Student: The target is a (2Fe-2S)-binding protein from a Gracilibacteria bacterium: MTQLRIENNKGELIKEVPIDVGRVLLSQLESHDIEIPNACRTGMCAACMCKIVSGSEHVIKNLRGEPAFPLGEDEVMTCIAGVKETDETIVLQTLYE

The starting nanobody, numbered sequentially along its chain, is: QVQLVETGGGLVQAGGSLRLSCVASGGTDIIFMIGWFRQAPGKERDFVAGIIAVNDSTYYQDSVKGRFTISRDNAKNTVYLQMNSLKPEDTAVYYCKAFPRPKDSKYAVDEVWGRGTLVTVSS

In silico complex, binder last:
């Protein structure tokens, strides 16, 4: 089962959860009781931003909209981004904690 | 409730400089992101520059990179936009926008806009 691995900003494991291709990342994480700061949920405020540690080629940064400003290659707004189907684990780190 | 007040707009000749300030007040201690947007006559508001409060990462619209610098002073709850090498195309009302967080919540609340400050760049 392909995993979404979430780490805090120090690289410590918070949780690994199954990938859900049909949902934005923020919603997937919330459904597993992983709290990510958020506000606009439209890609404008960056509160929901995470760093992509690995698996960036399997991340869809614009599943439900476009970021309001240019993101770096390893940055994703979890409120509008999703994942492609993959056999690889995708690793994200929160900006907080 | 958080309030944002922009200052520093005015009339300047092309090639000149201005520094805009955005002062936040009104009771919340945490702001996720602060940004500057601008609206030229007949246009929608467009992103100009932003800064993420947690790590001070900065972001710029391509047309202003190298000319504009966003910064902040946490002690004064103030965000600055230093605008150099101004062009007539930079003429717009500049708005500050923030996303405050209630102090006992892990989630942000609705966005807050300032009232805007006019920048006019003459040729």
């Amino acid at each position: 089962m392909t995993q979404l691995r979430i780490e805090n900003n120090k690289g410590e494991l918070i949780k690994e959860v199954p990938i859900d291709v049909g949902r934005v990342l923020l919603s997937q994480l919330e459904s597993h009781d992983i709290e990510i700061p958020n506000a606009c949920r439209t890609g404008m405020c960056a509160a929901c931003m995470c760093k992509i540690v690995s698996g960036s080629e399997h991340v869809i940064k614009n599943l439900r909209g476009e970021p309001a400003f240019p993101l770096g290659e390893d940055e994703v707004m979890t409120c509008i981004a999703g994942v492609k189907e993959t056999d690889e684990t995708i690793v994200l780190q929160t900006l907080y904690e | 409730q958080v309030q944002l007040v922009e200052t520093g707009g005015g009339l300047v000749q092309a090639g000149g400089s201005l520094r805009l300030s955005c002062v936040a007040s009104g009771g919340t201690d945490i702001i996720f992101m602060i940004g500057w947007f601008r609206q030229a006559p007949g246009k929608e508001r467009d992103f100009v520059a932003g800064i993420i409060a947690v790590n001070d990462s900065t972001y710029y619209q391509d047309s202003v990179k190298g000319r504009f610098t966003i910064s902040r002073d946490n002690a004064k709850n103030t965000v600055y936009l230093q605008m150099n090498s101004l062009k007539p195309e930079d003429t717009a009302v500049y708005y500050c926008k923030a996303f405050p967080r209630p102090k006992d919540s892990k989630y942000a609340v609705d966005e807050v806009w300032g009232r805007g400050t006019l920048v006019t760049v003459s040729s």

Tutor: All structures and binding outcomes here are computed predictions, not measurements.

Student: Does A108W make the nanobody bind the target better?

Tutor: No, predicted binding stays about the same. In the binder's CDR3 loop, A108 only grazes target N38, while the larger tryptophan rests against N38, A39 and A47. Binder F32 trades target P37 for A46, and binder F99 loses target A39, so gains and losses may cancel. The starting design remains the reference, our best so far.

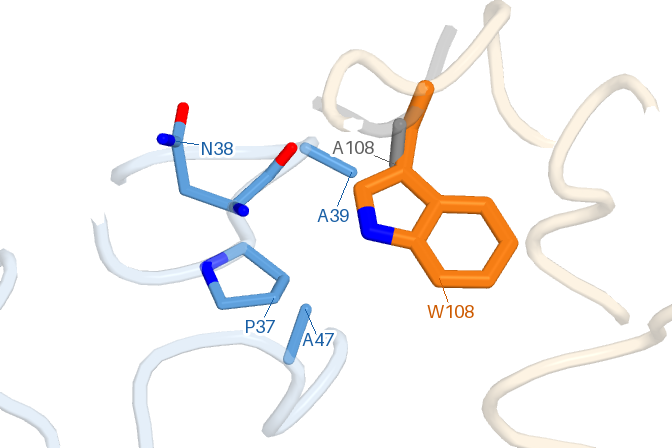
A108W is shown with the old side chain gray, the new one orange, and target P37, N38, A39 and A47 blue. Throughout, dashed lines are the polar contacts of just the one model drawn; some don't hold up in repeat predictions, and the text doesn't count them.

Student: Would Y107S bind better or worse than the reference?

Tutor: Neither; it is predicted to be about the same, and is not kept. This CDR3 tyrosine brushes target E35, I36 and N38, whereas serine makes no lasting contact. Binder F47 gains target P70 as binder F99 loses target A39. The tyrosine ring seems to contribute little.

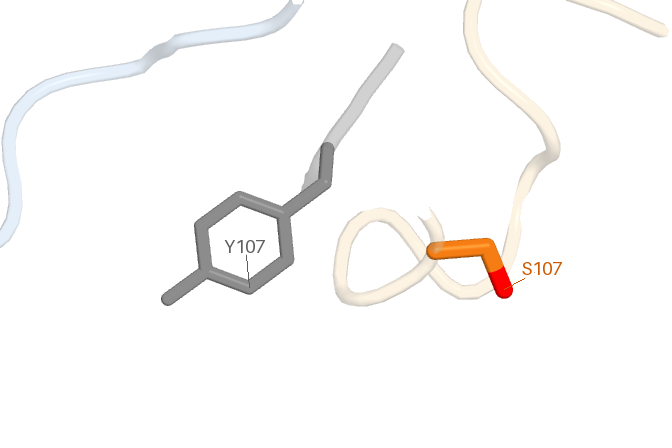
Y107S is shown with the old binder laid onto the new pose and no target residue close enough to draw.

Student: Would I52D+V54L+Y59F bind less well?

Tutor: Yes, far less well in the prediction. In the reference's CDR2, I52 lies against target A46 and M49, V54 against target L95 and Y96, and Y59 against target F69 and E75, with a hydrogen bond to E75. The candidate has no reliable pose, but removing that bonding hydroxyl and putting an acid on a hydrophobic patch could both hurt.

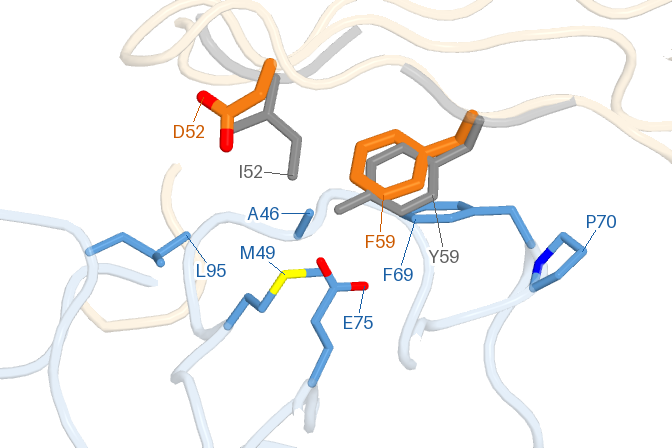
Y59F and I52D are laid onto the reference pose near target A46, M49, F69 and E75.

Student: Does N55D+P100L+A108S improve binding?

Tutor: No, it is predicted to bind worse. Binder N55 and A108 only skim target L95 and N38, respectively, and binder P100 has no stable contact. The candidate cannot be placed confidently, and these marginal contacts do not explain the loss.

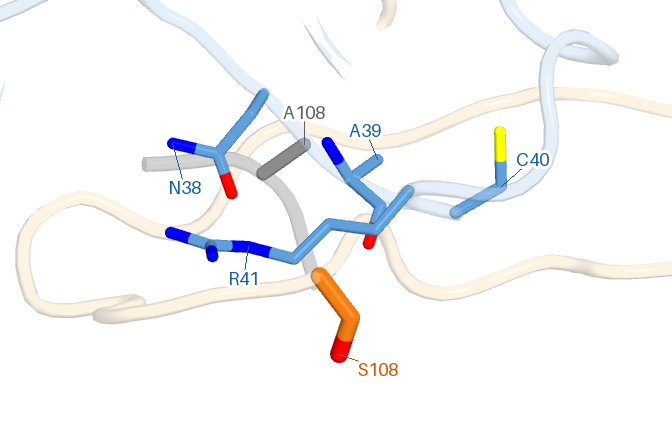
A108S is laid onto the reference pose beside target N38, A39, C40 and R41.

Student: Is N55L+Y59D+Y107K better or worse than the reference?

Tutor: Far worse, as modelled, with no dependable pose. Binder N55 and Y107 touch the target only lightly, so Y59D is the likeliest cause: it replaces the ring against target F69 with a negative charge near target E75. Its effect is not isolated, though.

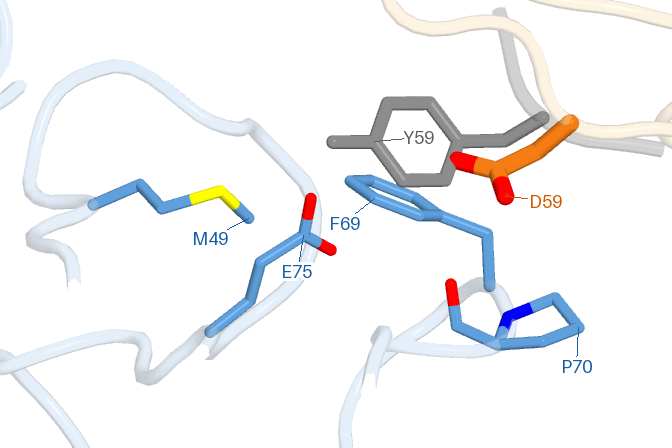
Y59D is shown with target M49, F69, P70 and E75.

Student: Would Y107Q weaken binding?

Tutor: No, it is predicted to bind better, and becomes the reference. Glutamine gives up the tyrosine's faint contacts with target E35, I36 and N38. Binder F47 gains target P70, while binder F32 and F99 lose target Y96 and A39. Serine produces similar changes without the benefit, so the contacts leave this gain unexplained.

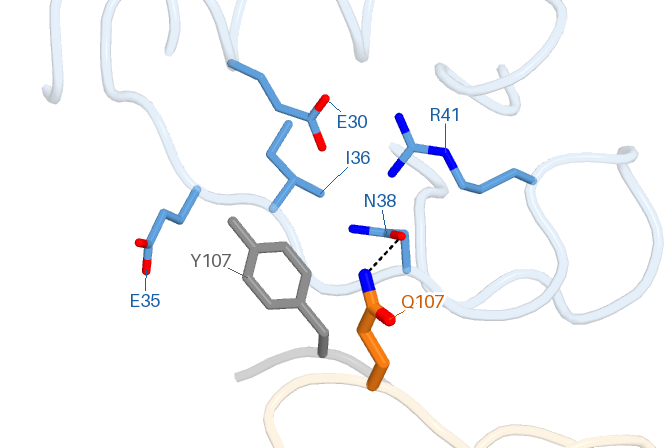
Y107Q is shown with target E30, E35, I36, N38 and R41.

Student: Does I52T+F99Y+E111Q bind better than this new reference?

Tutor: No, predicted binding is far worse, and the pose is uncertain. Binder I52 covers target A46 and M49, binder F99 sits on target M44 and C45, and binder E111 grazes that same M44. Threonine and tyrosine bring hydroxyls into largely nonpolar contacts, which may be costly without hydrogen-bond partners.

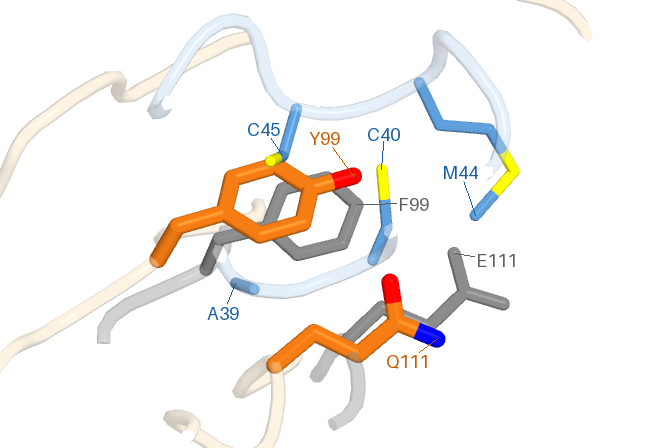
F99Y and E111Q are shown with target A39, C40, M44 and C45.

Student: Would F32M+Y59V+F99V bind better or worse?

Tutor: Far worse, by prediction. Three binder rings disappear together: F32 in CDR1 from target P37, A39 and A47, Y59 from target F69 and E75, and F99 from target M44 and C45. No trustworthy pose emerges. Flexible methionine and short valines probably cannot cover the same surface.

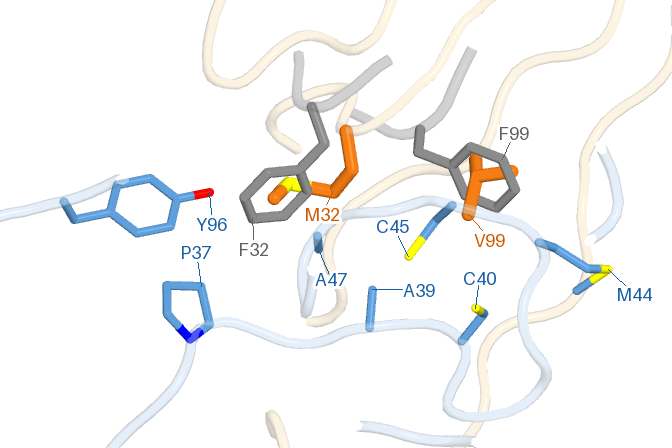
F32M and F99V are shown with target P37, A39, M44, C45 and A47.

Student: Would Y59F+K97N+F99V bind less well?

Tutor: Yes, it is expected to bind far less well. Phenylalanine cannot make binder Y59's hydrogen bond to target E75, valine offers less surface to target M44 and C45, and asparagine removes a positive charge that skirts M44. Without a reliable pose, the blame cannot be divided.

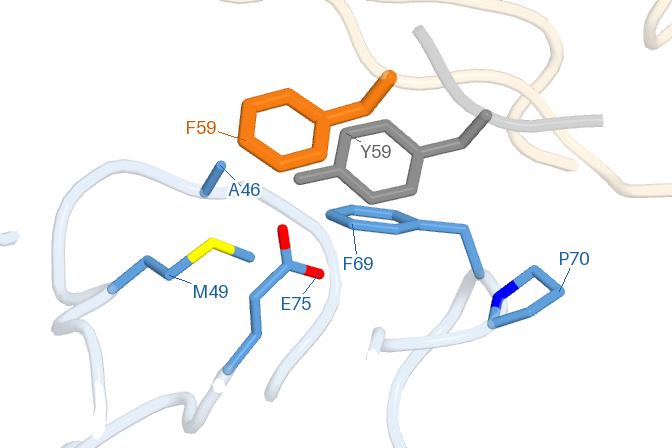
Y59F is shown with target A46, M49, F69, P70 and E75.

Student: Does I52R+S57K+E111D make it bind better?

Tutor: Yes, predicted binding goes up, and all three mutations enter the reference. Binder position 52 exchanges its packing against target A46 and M49 for a salt bridge to E75. Binder K57 also pairs with target E75, where serine had no stable contact, while binder D111 only brushes target M44 and C45.

The pose shifts: binder F32 leaves target A47 for A46, M49 and Y96, while binder M33 and V54 lose target C45 and L95. Plausibly, the long positive side chains suit the acidic patch while F32 takes over the vacated hydrophobic surface, though no single mutation can be credited.

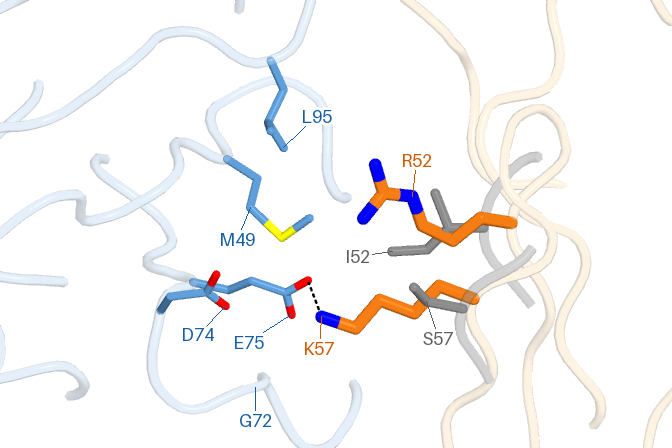
I52R and S57K are shown near target M49, D74 and E75, with the old binder laid onto the new pose.

Student: Would P100L+K103Y+Q107Y be better or worse?

Tutor: Better than the reference in the prediction, so all three carry forward, restoring the binder's original Y107. Q107 grazes target N38, but none of the three new side chains holds a steady contact. Binder F99 gains target A46. An altered CDR3 shape might be responsible, but direct contacts do not explain the improvement.

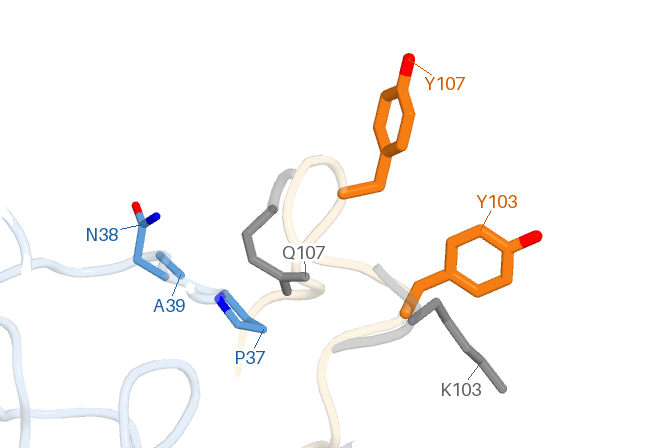
Q107Y and K103Y are shown with target P37, N38 and A39.

Student: Would R52L+K57S+L100I bind less well than that?

Tutor: Yes, far less well as computed, with no dependable pose. In the reference, binder R52 pairs with target E75, and binder K57 with target D74 and E75. Neither leucine nor serine can form those salt bridges. Binder L100 has no stable contact, so the lost charges are the likelier cause.

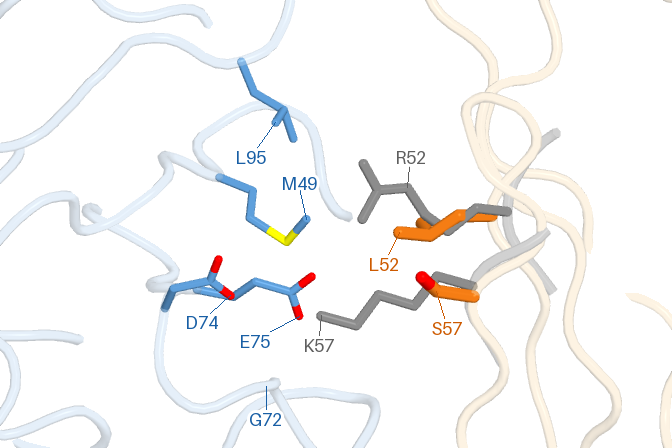
R52L and K57S are laid onto the reference pose near target M49, D74 and E75.

Student: Does Y59E alone improve binding?

Tutor: No, predicted binding is far worse. The tyrosine's packing against target F69 and E75 and its hydrogen bond vanish, leaving glutamate against target P70. Binder K57 loses its bridge to target E75, and binder F32 loses target A46 and Y96. New contacts, including a hydrogen bond from binder R52 to the target's P70 backbone, apparently cannot compensate. Both the missing ring and charge repulsion may matter.

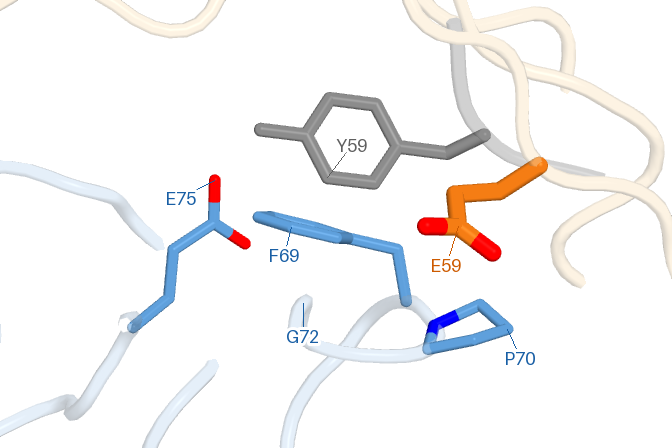
Y59E is shown with target F69, P70, G72 and E75.

Student: Would Y59F+F99I+S105T bind better or worse?

Tutor: Far worse, as modelled. Lacking the hydroxyl, binder F59 lies against target P70, L71 and G72 instead of F69 and E75, and binder K57 loses its bridge to that glutamate. Binder I99 keeps target A46 and F69 but loses C45 and A68. Binder T105 retains serine's hydrogen bond to target E35 but not its packing there or on P37. Even conservative mutations can together disturb much of an interface.

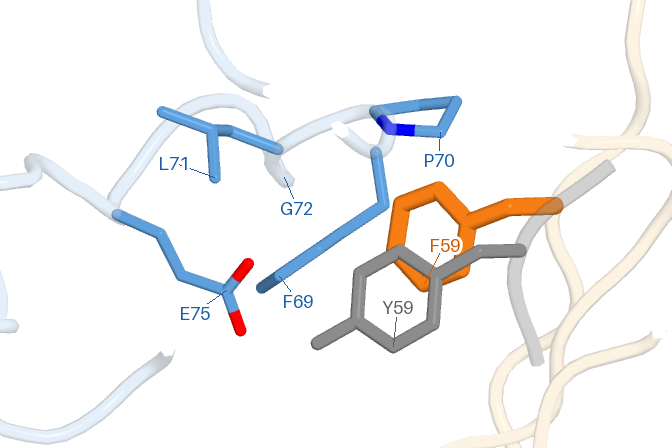
Y59F is shown with target F69, P70, L71, G72 and E75.

Student: Would R52E+P102R+S105T weaken binding?

Tutor: Yes, greatly, in the prediction. The pose shifts, binder E52 has no stable contact, and both salt bridges to target E75 disappear, consistent with charge repulsion. Binder P102 nestles against target P37, A47 and Y96, whereas arginine only brushes L95. Binder position 105 loses target E35 and P37 and merely grazes Y96. Either loop could account for the damage.

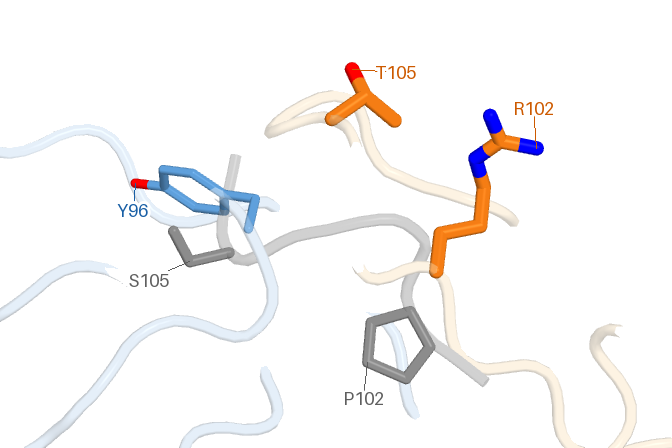
S105T and P102R are shown near target Y96, with the old binder laid onto the new pose.

Student: Does M33W+K57R+D111F bind the target better?

Tutor: No, it is predicted to bind far worse, and its placement is uncertain. Binder M33 rests on target F69, and binder D111 skims target M44, C45 and A46, so large rings may crowd these sites. Arginine preserves the charge that pairs with target D74 and E75, but perhaps not lysine's geometry.

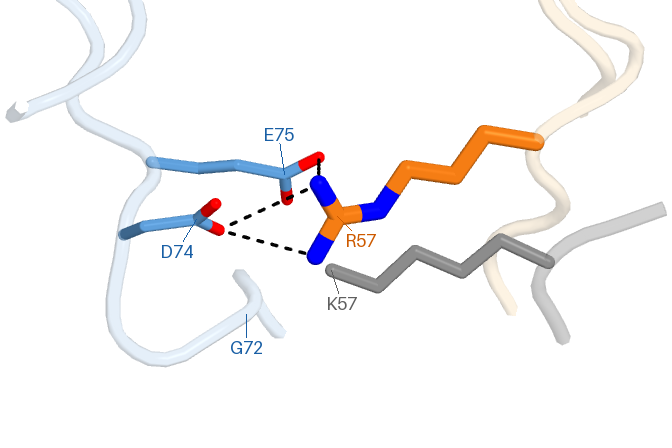
K57R is shown with target G72, D74 and E75.

Student: Is N55D by itself better or worse?

Tutor: Worse than the reference, by prediction. Neither side chain contacts the target steadily, though binder S105 loses its packing against target E35 and P37. Extra negative charge in CDR2 might weaken attraction to the acidic patch. That would fit the earlier candidate containing N55D, but the contacts do not establish it.

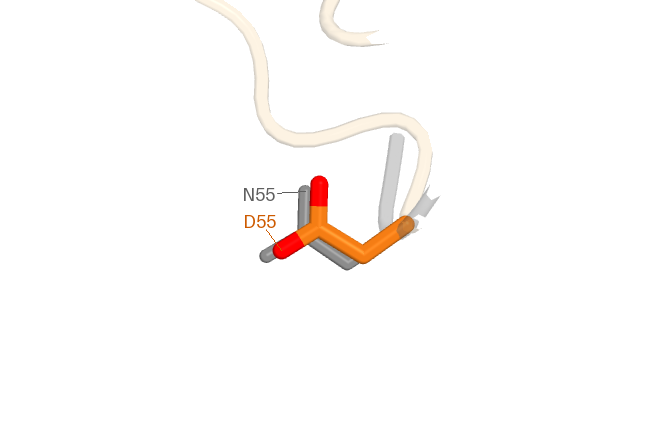
N55D is shown with no target residue close enough to draw.

Student: Would F32I+Y59I+D104L bind less well?

Tutor: Yes, the prediction is far poorer, with no reliable pose. Binder F32 spans target A46, M49, L95 and Y96, and binder Y59 holds target F69 and E75, while binder D104 just grazes target P37. Isoleucine is hydrophobic, but probably cannot replace those broad rings, and it has no hydroxyl.

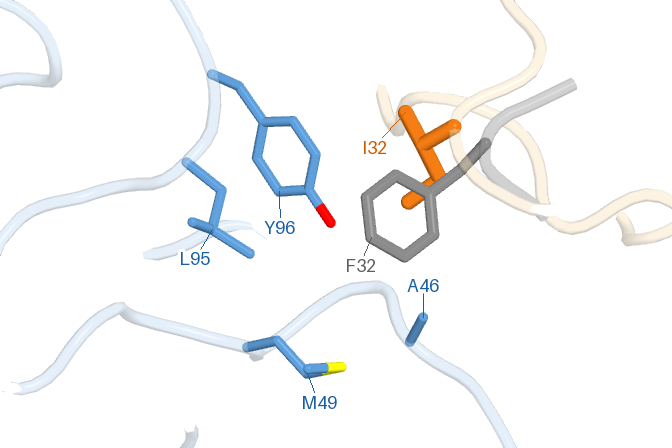
F32I is shown with target A46, M49, L95 and Y96.

Student: Does Y103K+K106P+A108D improve binding?

Tutor: No, computed binding is far worse, and the pose is unresolved. Binder Y103 and K106 have no lasting contacts, and binder A108 only brushes target N38 and A39, so contacts explain little. Proline might distort CDR3, or aspartate might sit poorly against the target.

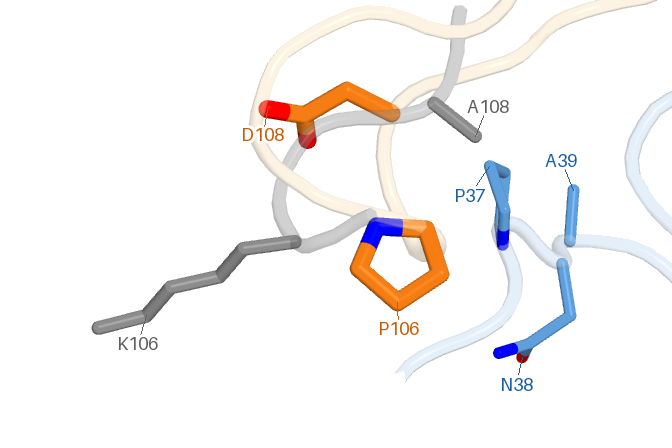
K106P and A108D are laid onto the reference pose beside target P37, N38 and A39.

Student: Which design is best overall?

Tutor: The one carrying I52R+S57K+P100L+K103Y+E111D, with position 107 back to tyrosine. It is predicted to bind far better than the start, with moderate confidence in its modelled interface. Its sequence is: QVQLVETGGGLVQAGGSLRLSCVASGGTDIIFMIGWFRQAPGKERDFVAGIRAVNDKTYYQDSVKGRFTISRDNAKNTVYLQMNSLKPEDTAVYYCKAFLRPYDSKYAVDDVWGRGTLVTVSS

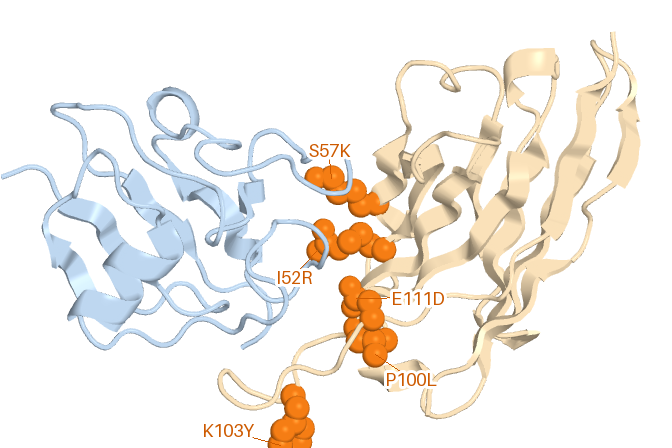
The final complex shows the target in pale blue and the binder in pale orange, with side chains that differ from the start as orange spheres.

Student: What does this target want from a binder?

Tutor: The predictions favor long positive side chains, binder R52 and K57, facing the target's acidic D74 and E75. Beside them they favor binder Y59, whose ring meets target F69 and whose hydroxyl can bond to E75. Every candidate replacing that tyrosine fares far worse, though only Y59E is tested alone.

They also favor the binder's aromatic F32 against target A46, M49, L95 and Y96, and its F99 against target C45, A46, A68 and F69, although that evidence comes from combined mutations. Binder M33 and F47 add hydrophobic packing around target F69, compact binder P102 fits against target P37, A47 and Y96, and small, polar binder S105 bonds to target E35.

The predictions argue against adding acids to CDR2, removing its positive charges or shrinking the interface rings. Even CDR3 positions with little direct contact deserve care, since mutations there move predicted binding in both directions.